Nanobody design against an archaeal S-layer protein

This site posed the problem of gripping a surface made mostly of loops, where nonpolar proline rings lay among charged side chains and exposed backbone. A binder had to cover the rings without stranding the polar groups beside them. The target was an S-layer protein outer domain-containing protein from a Euryarchaeota archaeon.

Target sequence: MPHAGVVARFLEEFTRDGVFDGSIVVGSPYTHGPFNTTARDSPYAVELGFFLGRLFAPRKDLIVRLDTEVKARGAGKEDMILVGGPVANIIAMDLNPHLAVNFDWKQVWRMESSRTGRPYADEQVGLIAKVPNPWNPKKVVVSLSGLHATGTMAAILGLTRQADEVLDGYRSGEEFYRVVAGQDRDGDGRPDAVSILE

Starting nanobody: QVQLVESGGGLVQAGASLRLSCAASGSLSSITILVVGWYRQAPGKQRELVAAIFTKSGYINYADSVKGRFTISRDRAKNMVYLQMNSLKPEDTAVYYCNFLYARNGKREESWGQGTQVTVSS

This is the structural model for those sequences.
Amino acid sequence: MPHAGVVARFLEEFTRDGVFDGSIVVGSPYTHGPFNTTARDSPYAVELGFFLGRLFAPRKDLIVRLDTEVKARGAGKEDMILVGGPVANIIAMDLNPHLAVNFDWKQVWRMESSRTGRPYADEQVGLIAKVPNPWNPKKVVVSLSGLHATGTMAAILGLTRQADEVLDGYRSGEEFYRVVAGQDRDGDGRPDAVSILE
Amino acid sequence: QVQLVESGGGLVQAGASLRLSCAASGSLSSITILVVGWYRQAPGKQRELVAAIFTKSGYINYADSVKGRFTISRDRAKNMVYLQMNSLKPEDTAVYYCNFLYARNGKREESWGQGTQVTVSS
Repeated sequence: MPHAGVVARFLEEFTRDGVFDGSIVVGSPYTHGPFNTTARDSPYAVELGFFLGRLFAPRKDLIVRLDTEVKARGAGKEDMILVGGPVANIIAMDLNPHLAVNFDWKQVWRMESSRTGRPYADEQVGLIAKVPNPWNPKKVVVSLSGLHATGTMAAILGLTRQADEVLDGYRSGEEFYRVVAGQDRDGDGRPDAVSILE
Repeated sequence: QVQLVESGGGLVQAGASLRLSCAASGSLSSITILVVGWYRQAPGKQRELVAAIFTKSGYINYADSVKGRFTISRDRAKNMVYLQMNSLKPEDTAVYYCNFLYARNGKREESWGQGTQVTVSS
């Protein structure tokens, strides 16, 4: 399987005896959070789940959790993959100030990078980030997020289809940030590739 | 190989202030420091996070029970981490531990200090 080694290294904290040990946290399908919105990330989380099924042995119990369940239980102290940005995912909202590349809405909705000083506002812009879990620093959080659902899809496509390029420069055990933009290289109206912005 | 030594603890009256210091030494040039922080453990309780600096973002996280009273800071040049504790309460009585979380040779590792006792009398 292409890219399996690179992604396996990137997600090494999520592996226990070949089994996925952590959770995938998605936005609740009900109106919630400070923006009173519903998450539309379910199709993209399915693509991620299919890809992860090729890296990890099957697991008996569900690995997907709703952001509202995580928030209510205080269970956000494990290794987590967050799908969706702060608007759609309240755990991603809580994570946002801990990211060196993060989302801002004081003037216009945009992604800002303290690493480069560059803002991003296009809807297809996505973020792949890996940081210590702020609520249990011995654990990690991987964020696959975007300004809009198309940016979240771009982050997932970058990780699952272009990992060698997208994860270039990742060093095991360290934080990581990659900003990508979704592209429709084959002209069918759906993103199928990403370009790297930083 | 990273060694941490805490100092500055003691016995004080409620309402007083203390400043804890943590000196880091050892092979600091061969690691990437991810998080520096203070934890505390009261008798019969689990060790809990008090304050942490996330070094890449610069974000500082405080336990709810200490917000507005405690301030964590770092002097990178001197390899020191500080915890200024104001308006101390008897509930702050605990052993306070310095912690560094860092990456070394592709692995996440952590170092703890020996702890310093803080006792707040009513």

The structures and binding effects described here, however reasonable, were computed and never measured. Numbering is sequential along each chain and follows no antibody scheme.

In the starting model, nanobody Phe54 in CDR2 lay against target His98, Pro132 and Pro134, while CDR1 and CDR3 reached target Pro137 and the loop around Gly173. Each design made two changes to the baseline, the best nanobody so far, and these were kept only if they improved on it.

With leucine in place of Phe54 and arginine in place of Gly106, the first design underperformed in silico. Phe54 had covered histidine and proline rings, whereas Gly106 in CDR3 had only grazed target Glu12, Ser172 and Gly173. No reliable pose emerged, so lost aromatic packing was only a possible cause.

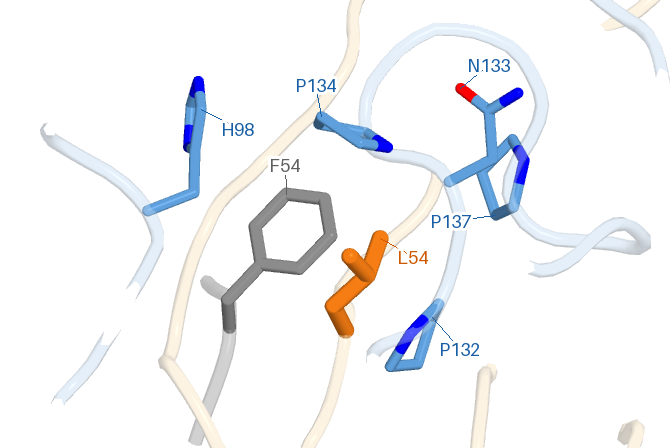
Leucine (orange) in place of Phe54 (gray), with target residues including His98, Pro132 and Pro134 in blue. In every panel, a dashed line is a polar contact in that particular model; the discussion ignores those that don't recur across predictions.

Threonine in place of Phe54, with glutamine in place of Gly106, was predicted to be damaging. The new contacts could not be established, but a small, polar threonine would probably cover less of the target's rings.

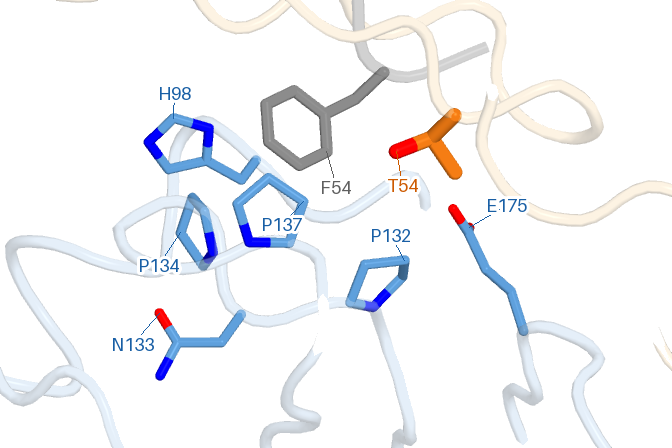
Threonine in place of Phe54, near target His98, Pro132 and Pro134.

Tryptophan in place of Ser57 and isoleucine in place of Leu101 made binding less likely, by the model. Ser57 in CDR2 had hydrogen-bonded to the backbone of target His98, and Leu101 in CDR3 had rested on target Pro137. Added bulk or altered branching may have disturbed these contacts, though the pose was too uncertain to tell.

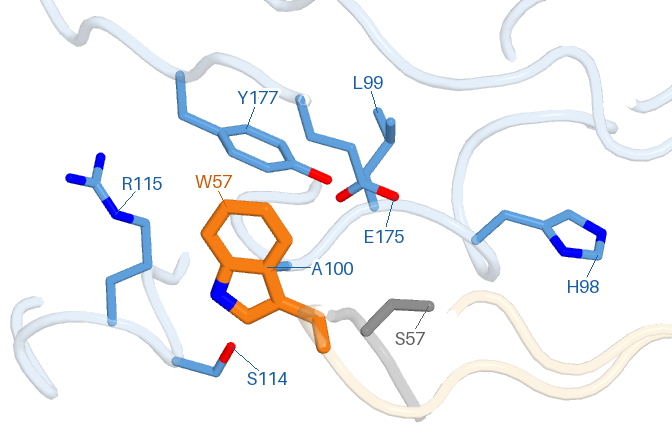
Tryptophan in place of Ser57, near target His98, Leu99 and Ala100.

A design with asparagine in place of Leu34 and glutamine in place of Ser57 was expected to be a weaker binder. Leu34 in CDR1 had only brushed target Pro132 and Gly173 through Glu175. Glutamine might have been too long to reproduce serine's backbone hydrogen bond, but there was no dependable structure to check.

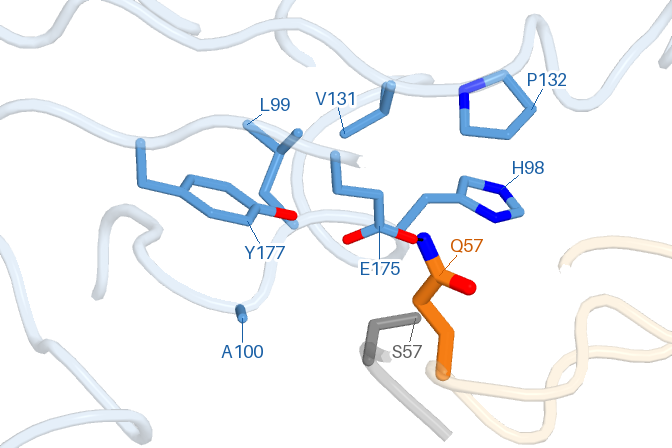
Glutamine in place of Ser57, near target His98, Leu99 and Ala100.

Phenylalanine in place of Leu34, paired with tyrosine in place of Phe54, underperformed in silico. The nanobody could not be placed reliably. Tyrosine retained the ring that had met the target prolines, so either its hydroxyl or the larger residue at position 34 may have been unwelcome.

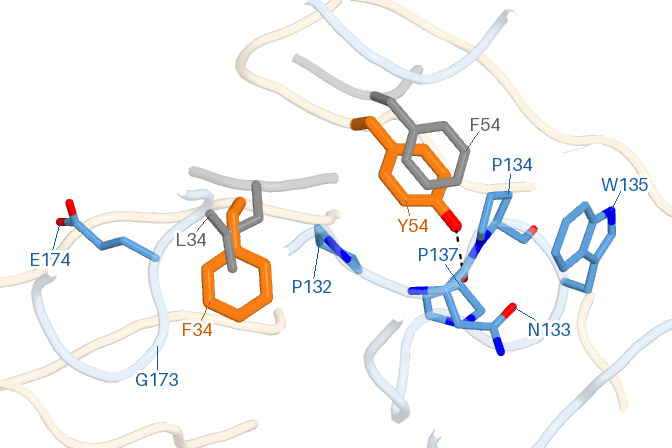
Tyrosine in place of Phe54 and phenylalanine in place of Leu34, near target Pro132, Pro134 and Glu174.

Isoleucine in place of Leu28 and methionine in place of Ile60 made binding far more likely, by the model. Neither position, in CDR1 and CDR2 respectively, held a steady target contact before or after. Elsewhere, nanobody Arg108 gained a hydrogen bond to the backbone of target Lys138 and lost its packing against target Val140. An indirect effect on loop shape was plausible, and both changes entered the baseline.

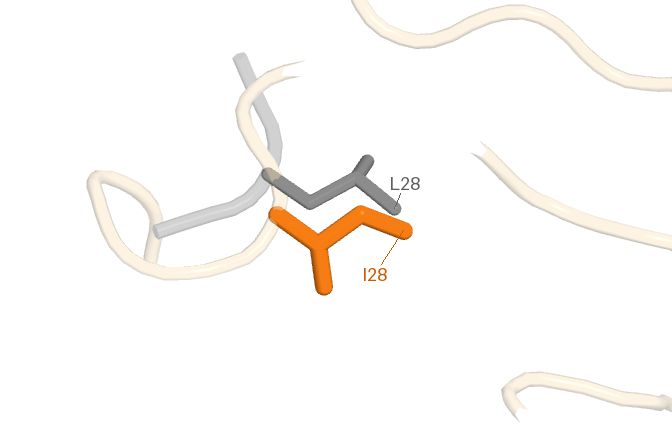
Isoleucine in place of Leu28, with no target residue close enough to show.

Methionine in place of Lys56 and aspartate in place of Gly106 were together predicted to be damaging. In CDR2, Lys56 had lain against target Glu175, and methionine kept that contact while adding target Ala100 and Tyr177. Asp106 skimmed target Arg171 and Ser172. Removing a positive charge and adding a negative one near an acidic loop may have outweighed the extra packing.

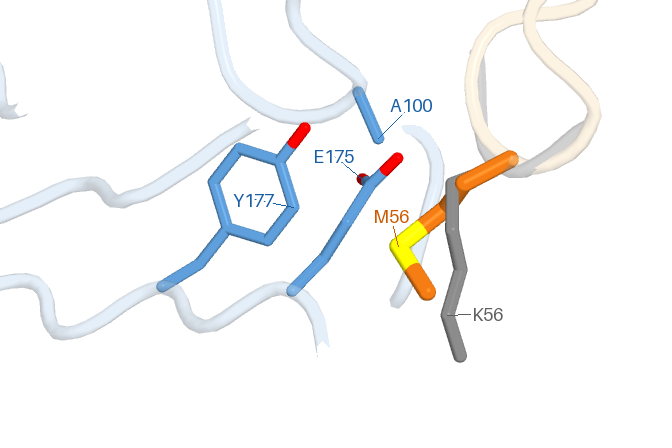
Methionine in place of Lys56, near target Ala100, Glu175 and Tyr177.

With leucine in place of Thr32 and glutamate in place of Leu101, the nanobody was expected to be a much weaker binder. Thr32 in CDR1 had hydrogen-bonded to target Glu174, which a leucine side chain could not do, and glutamate put a charge where Leu101 had met target Pro137. Either could explain the loss, although no trustworthy pose was found.

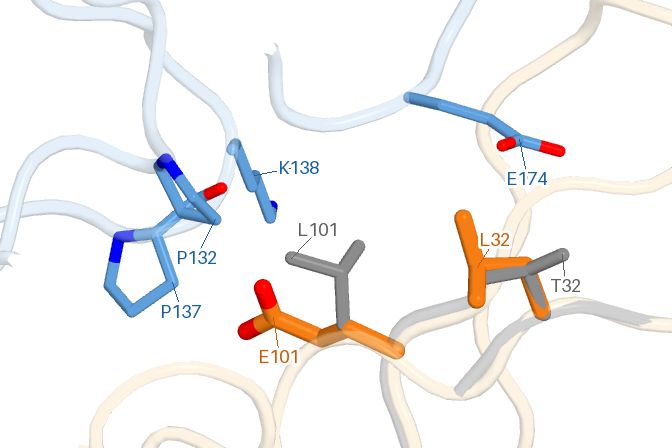
Glutamate in place of Leu101 and leucine in place of Thr32, overlaid on the earlier pose near target Pro137 and Glu174.

The design carrying phenylalanine in place of Leu101 and tryptophan in place of Arg108 greatly underperformed in silico. Arg108 in CDR3 had hydrogen-bonded to the backbone of target Pro137 and Lys138 and leaned on target Gly173. The new arrangement was unresolved, but two bulky rings may have sacrificed those bonds and crowded the loop.

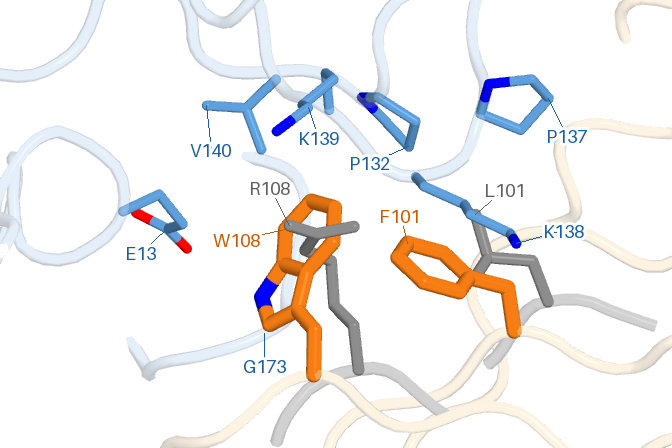
Tryptophan in place of Arg108 and phenylalanine in place of Leu101, near target Pro137, Lys138 and Gly173.

Leucine in place of Phe54, now with threonine in place of Gly106, was predicted to be severely damaging. No convincing complex formed in the model. Losing the flat ring against target His98, Pro132 and Pro134 was again a candidate cause, as was losing glycine's backbone freedom.

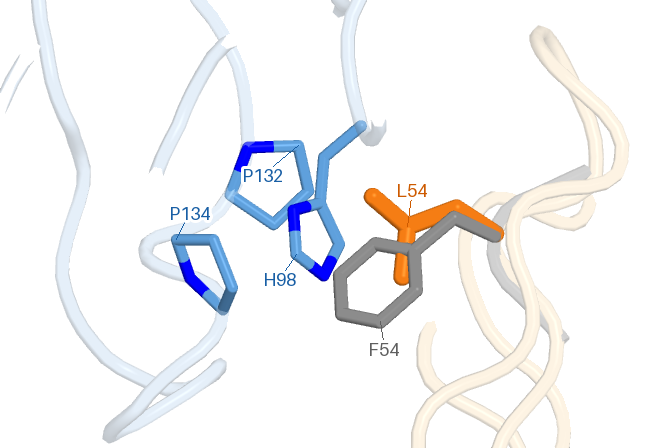
Leucine in place of Phe54, overlaid on the earlier pose near target His98, Pro132 and Pro134.

Methionine in place of Val36, with serine in place of Tyr59, was predicted to be highly advantageous. Tyr59 in CDR2 had packed against target Pro97 and His98. Serine gave up the proline contact, stayed against the histidine and gained a hydrogen bond to it. That bond may have helped, but position 36 in CDR1 could also have contributed despite having no steady target contact. Both changes were carried forward.

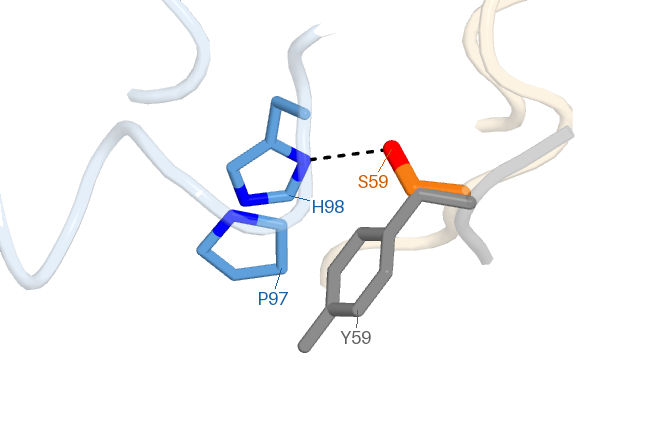
Serine in place of Tyr59, near target Pro97 and His98.

A design with leucine in place of Ile33 and valine in place of Thr55 outperformed the baseline in silico. These CDR1 and CDR2 positions adjoined interface residues but did not consistently touch the target before or after, so contacts did not explain the gain. Both changes joined the baseline.

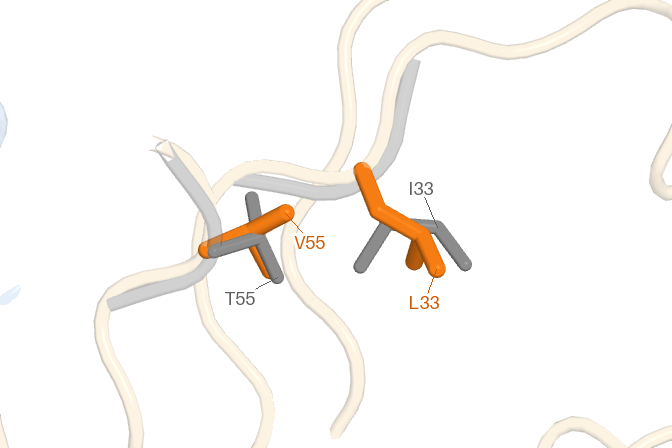
Leucine in place of Ile33 and valine in place of Thr55, with no target residue near enough to draw.

Phenylalanine in place of Val35 and threonine in place of Phe54 left the nanobody far less likely to bind, by the model. Val35 in CDR1 and Phe54 had both contacted target Pro132 and Pro137. Enlarging one while shrinking the other presumably spoiled that shared fit, though the resulting pose was uncertain.

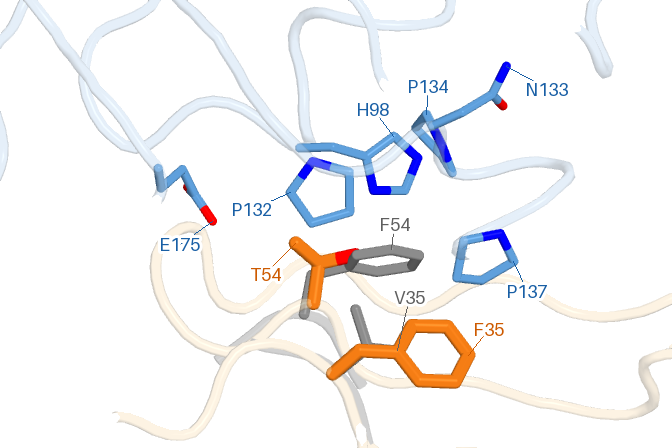
Threonine in place of Phe54 and phenylalanine in place of Val35, overlaid on the earlier pose near target His98, Pro132 and Pro137.

Proline in place of Thr32 and isoleucine in place of Ser59 gave what was expected to be a much weaker binder. Both changes removed hydroxyls from residues that had hydrogen-bonded to the target, at Glu174 and His98 respectively. Proline might also have bent CDR1, but no reliable structure was available to show it.

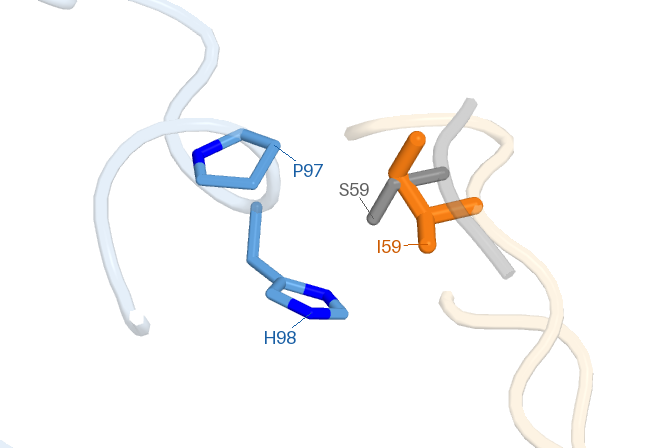
Isoleucine in place of Ser59, near target Pro97 and His98.

With glycine in place of Ser59 and glutamate in place of Arg108, the design underperformed in silico by a wide margin. Its placement was unclear. Glycine had no side chain to offer target His98, and glutamate could not donate arginine's hydrogen bond to the backbone of target Pro137, so either loss may have mattered.

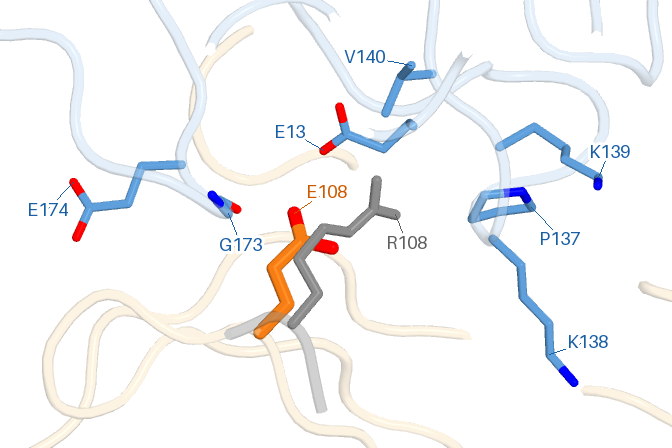
Glutamate in place of Arg108, overlaid on the earlier pose near target Glu13, Pro137 and Gly173.

Tryptophan in place of Phe54, combined with phenylalanine in place of Asn61, was predicted to be very damaging. Asn61 in CDR2 had touched target His98 and hydrogen-bonded to the backbone of target Pro134. Phenylalanine lacked its amide, and two larger rings may have overfilled the patch, although the model settled on no clear pose.

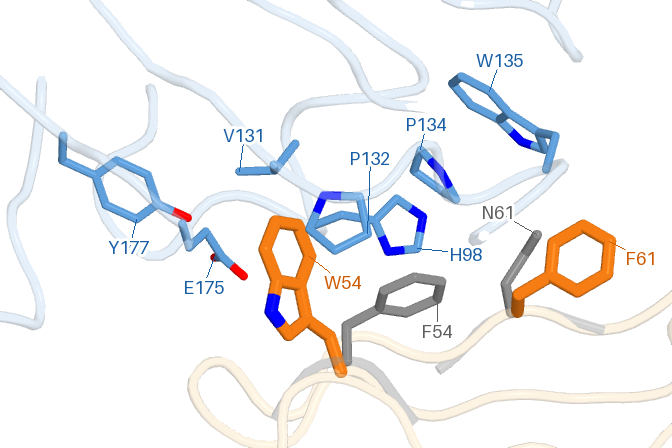
Tryptophan in place of Phe54 and phenylalanine in place of Asn61, overlaid on the earlier pose near target His98, Pro132 and Pro134.

Tyrosine in place of Leu101 and leucine in place of Gly106 made binding much less likely, by the model. Leu101 had sat against target Pro137, with Gly106 just reaching target Ser172 and Gly173. The new contacts were undetermined, but CDR3 may have lacked room for the added bulk.

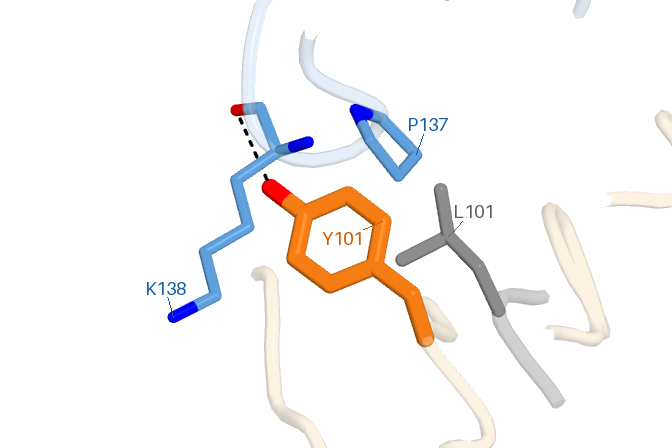
Tyrosine in place of Leu101, near target Pro137 and Lys138.

The best design overall carried Ile28, Leu33, Met36, Val55, Ser59 and Met60. It had a confidently modelled interface and was expected to be a much stronger binder than the starting nanobody.

Final sequence: QVQLVESGGGLVQAGASLRLSCAASGSISSITLLVMGWYRQAPGKQRELVAAIFVKSGSMNYADSVKGRFTISRDRAKNMVYLQMNSLKPEDTAVYYCNFLYARNGKREESWGQGTQVTVSS

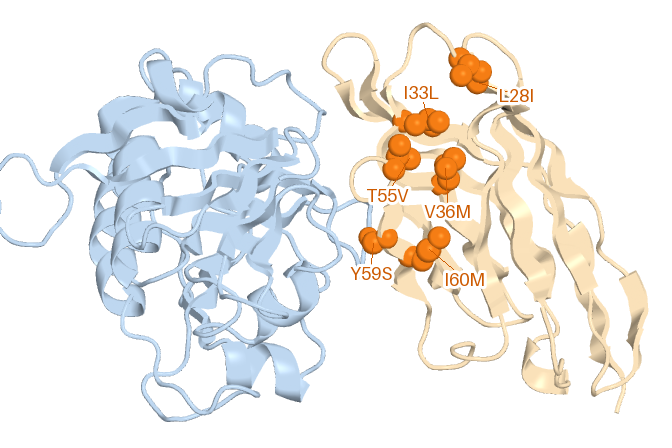
The whole final complex, with the target in pale blue, the nanobody in pale orange and side chains that differ from the start as orange spheres.

The predictions favored a closely fitted nonpolar center, with nanobody Phe54, Val35, Leu101 and framework Leu49 covering target Pro132, Pro134 and Pro137 between them. Beside it they favored small polar side chains: nanobody Ser57 and Ser59 hydrogen-bonding to target His98, Asn61 to the backbone of target Pro134, and Thr32 to target Glu174. Charged nanobody residues completed the interface, with Lys56 against target Glu175, Arg108 bonded to the backbone of target Pro137, and Glu110 in a salt bridge with target Lys138.

They disfavored designs that replaced Phe54, Leu101 or Gly106, removed hydrogen-bonding groups, or added acidic residues to CDR3. Every predicted improvement included a change to a nonpolar residue without steady target contact, suggesting that positions supporting the loops deserved attention. Because all changes came in pairs, these preferences for individual side chains remained inferences.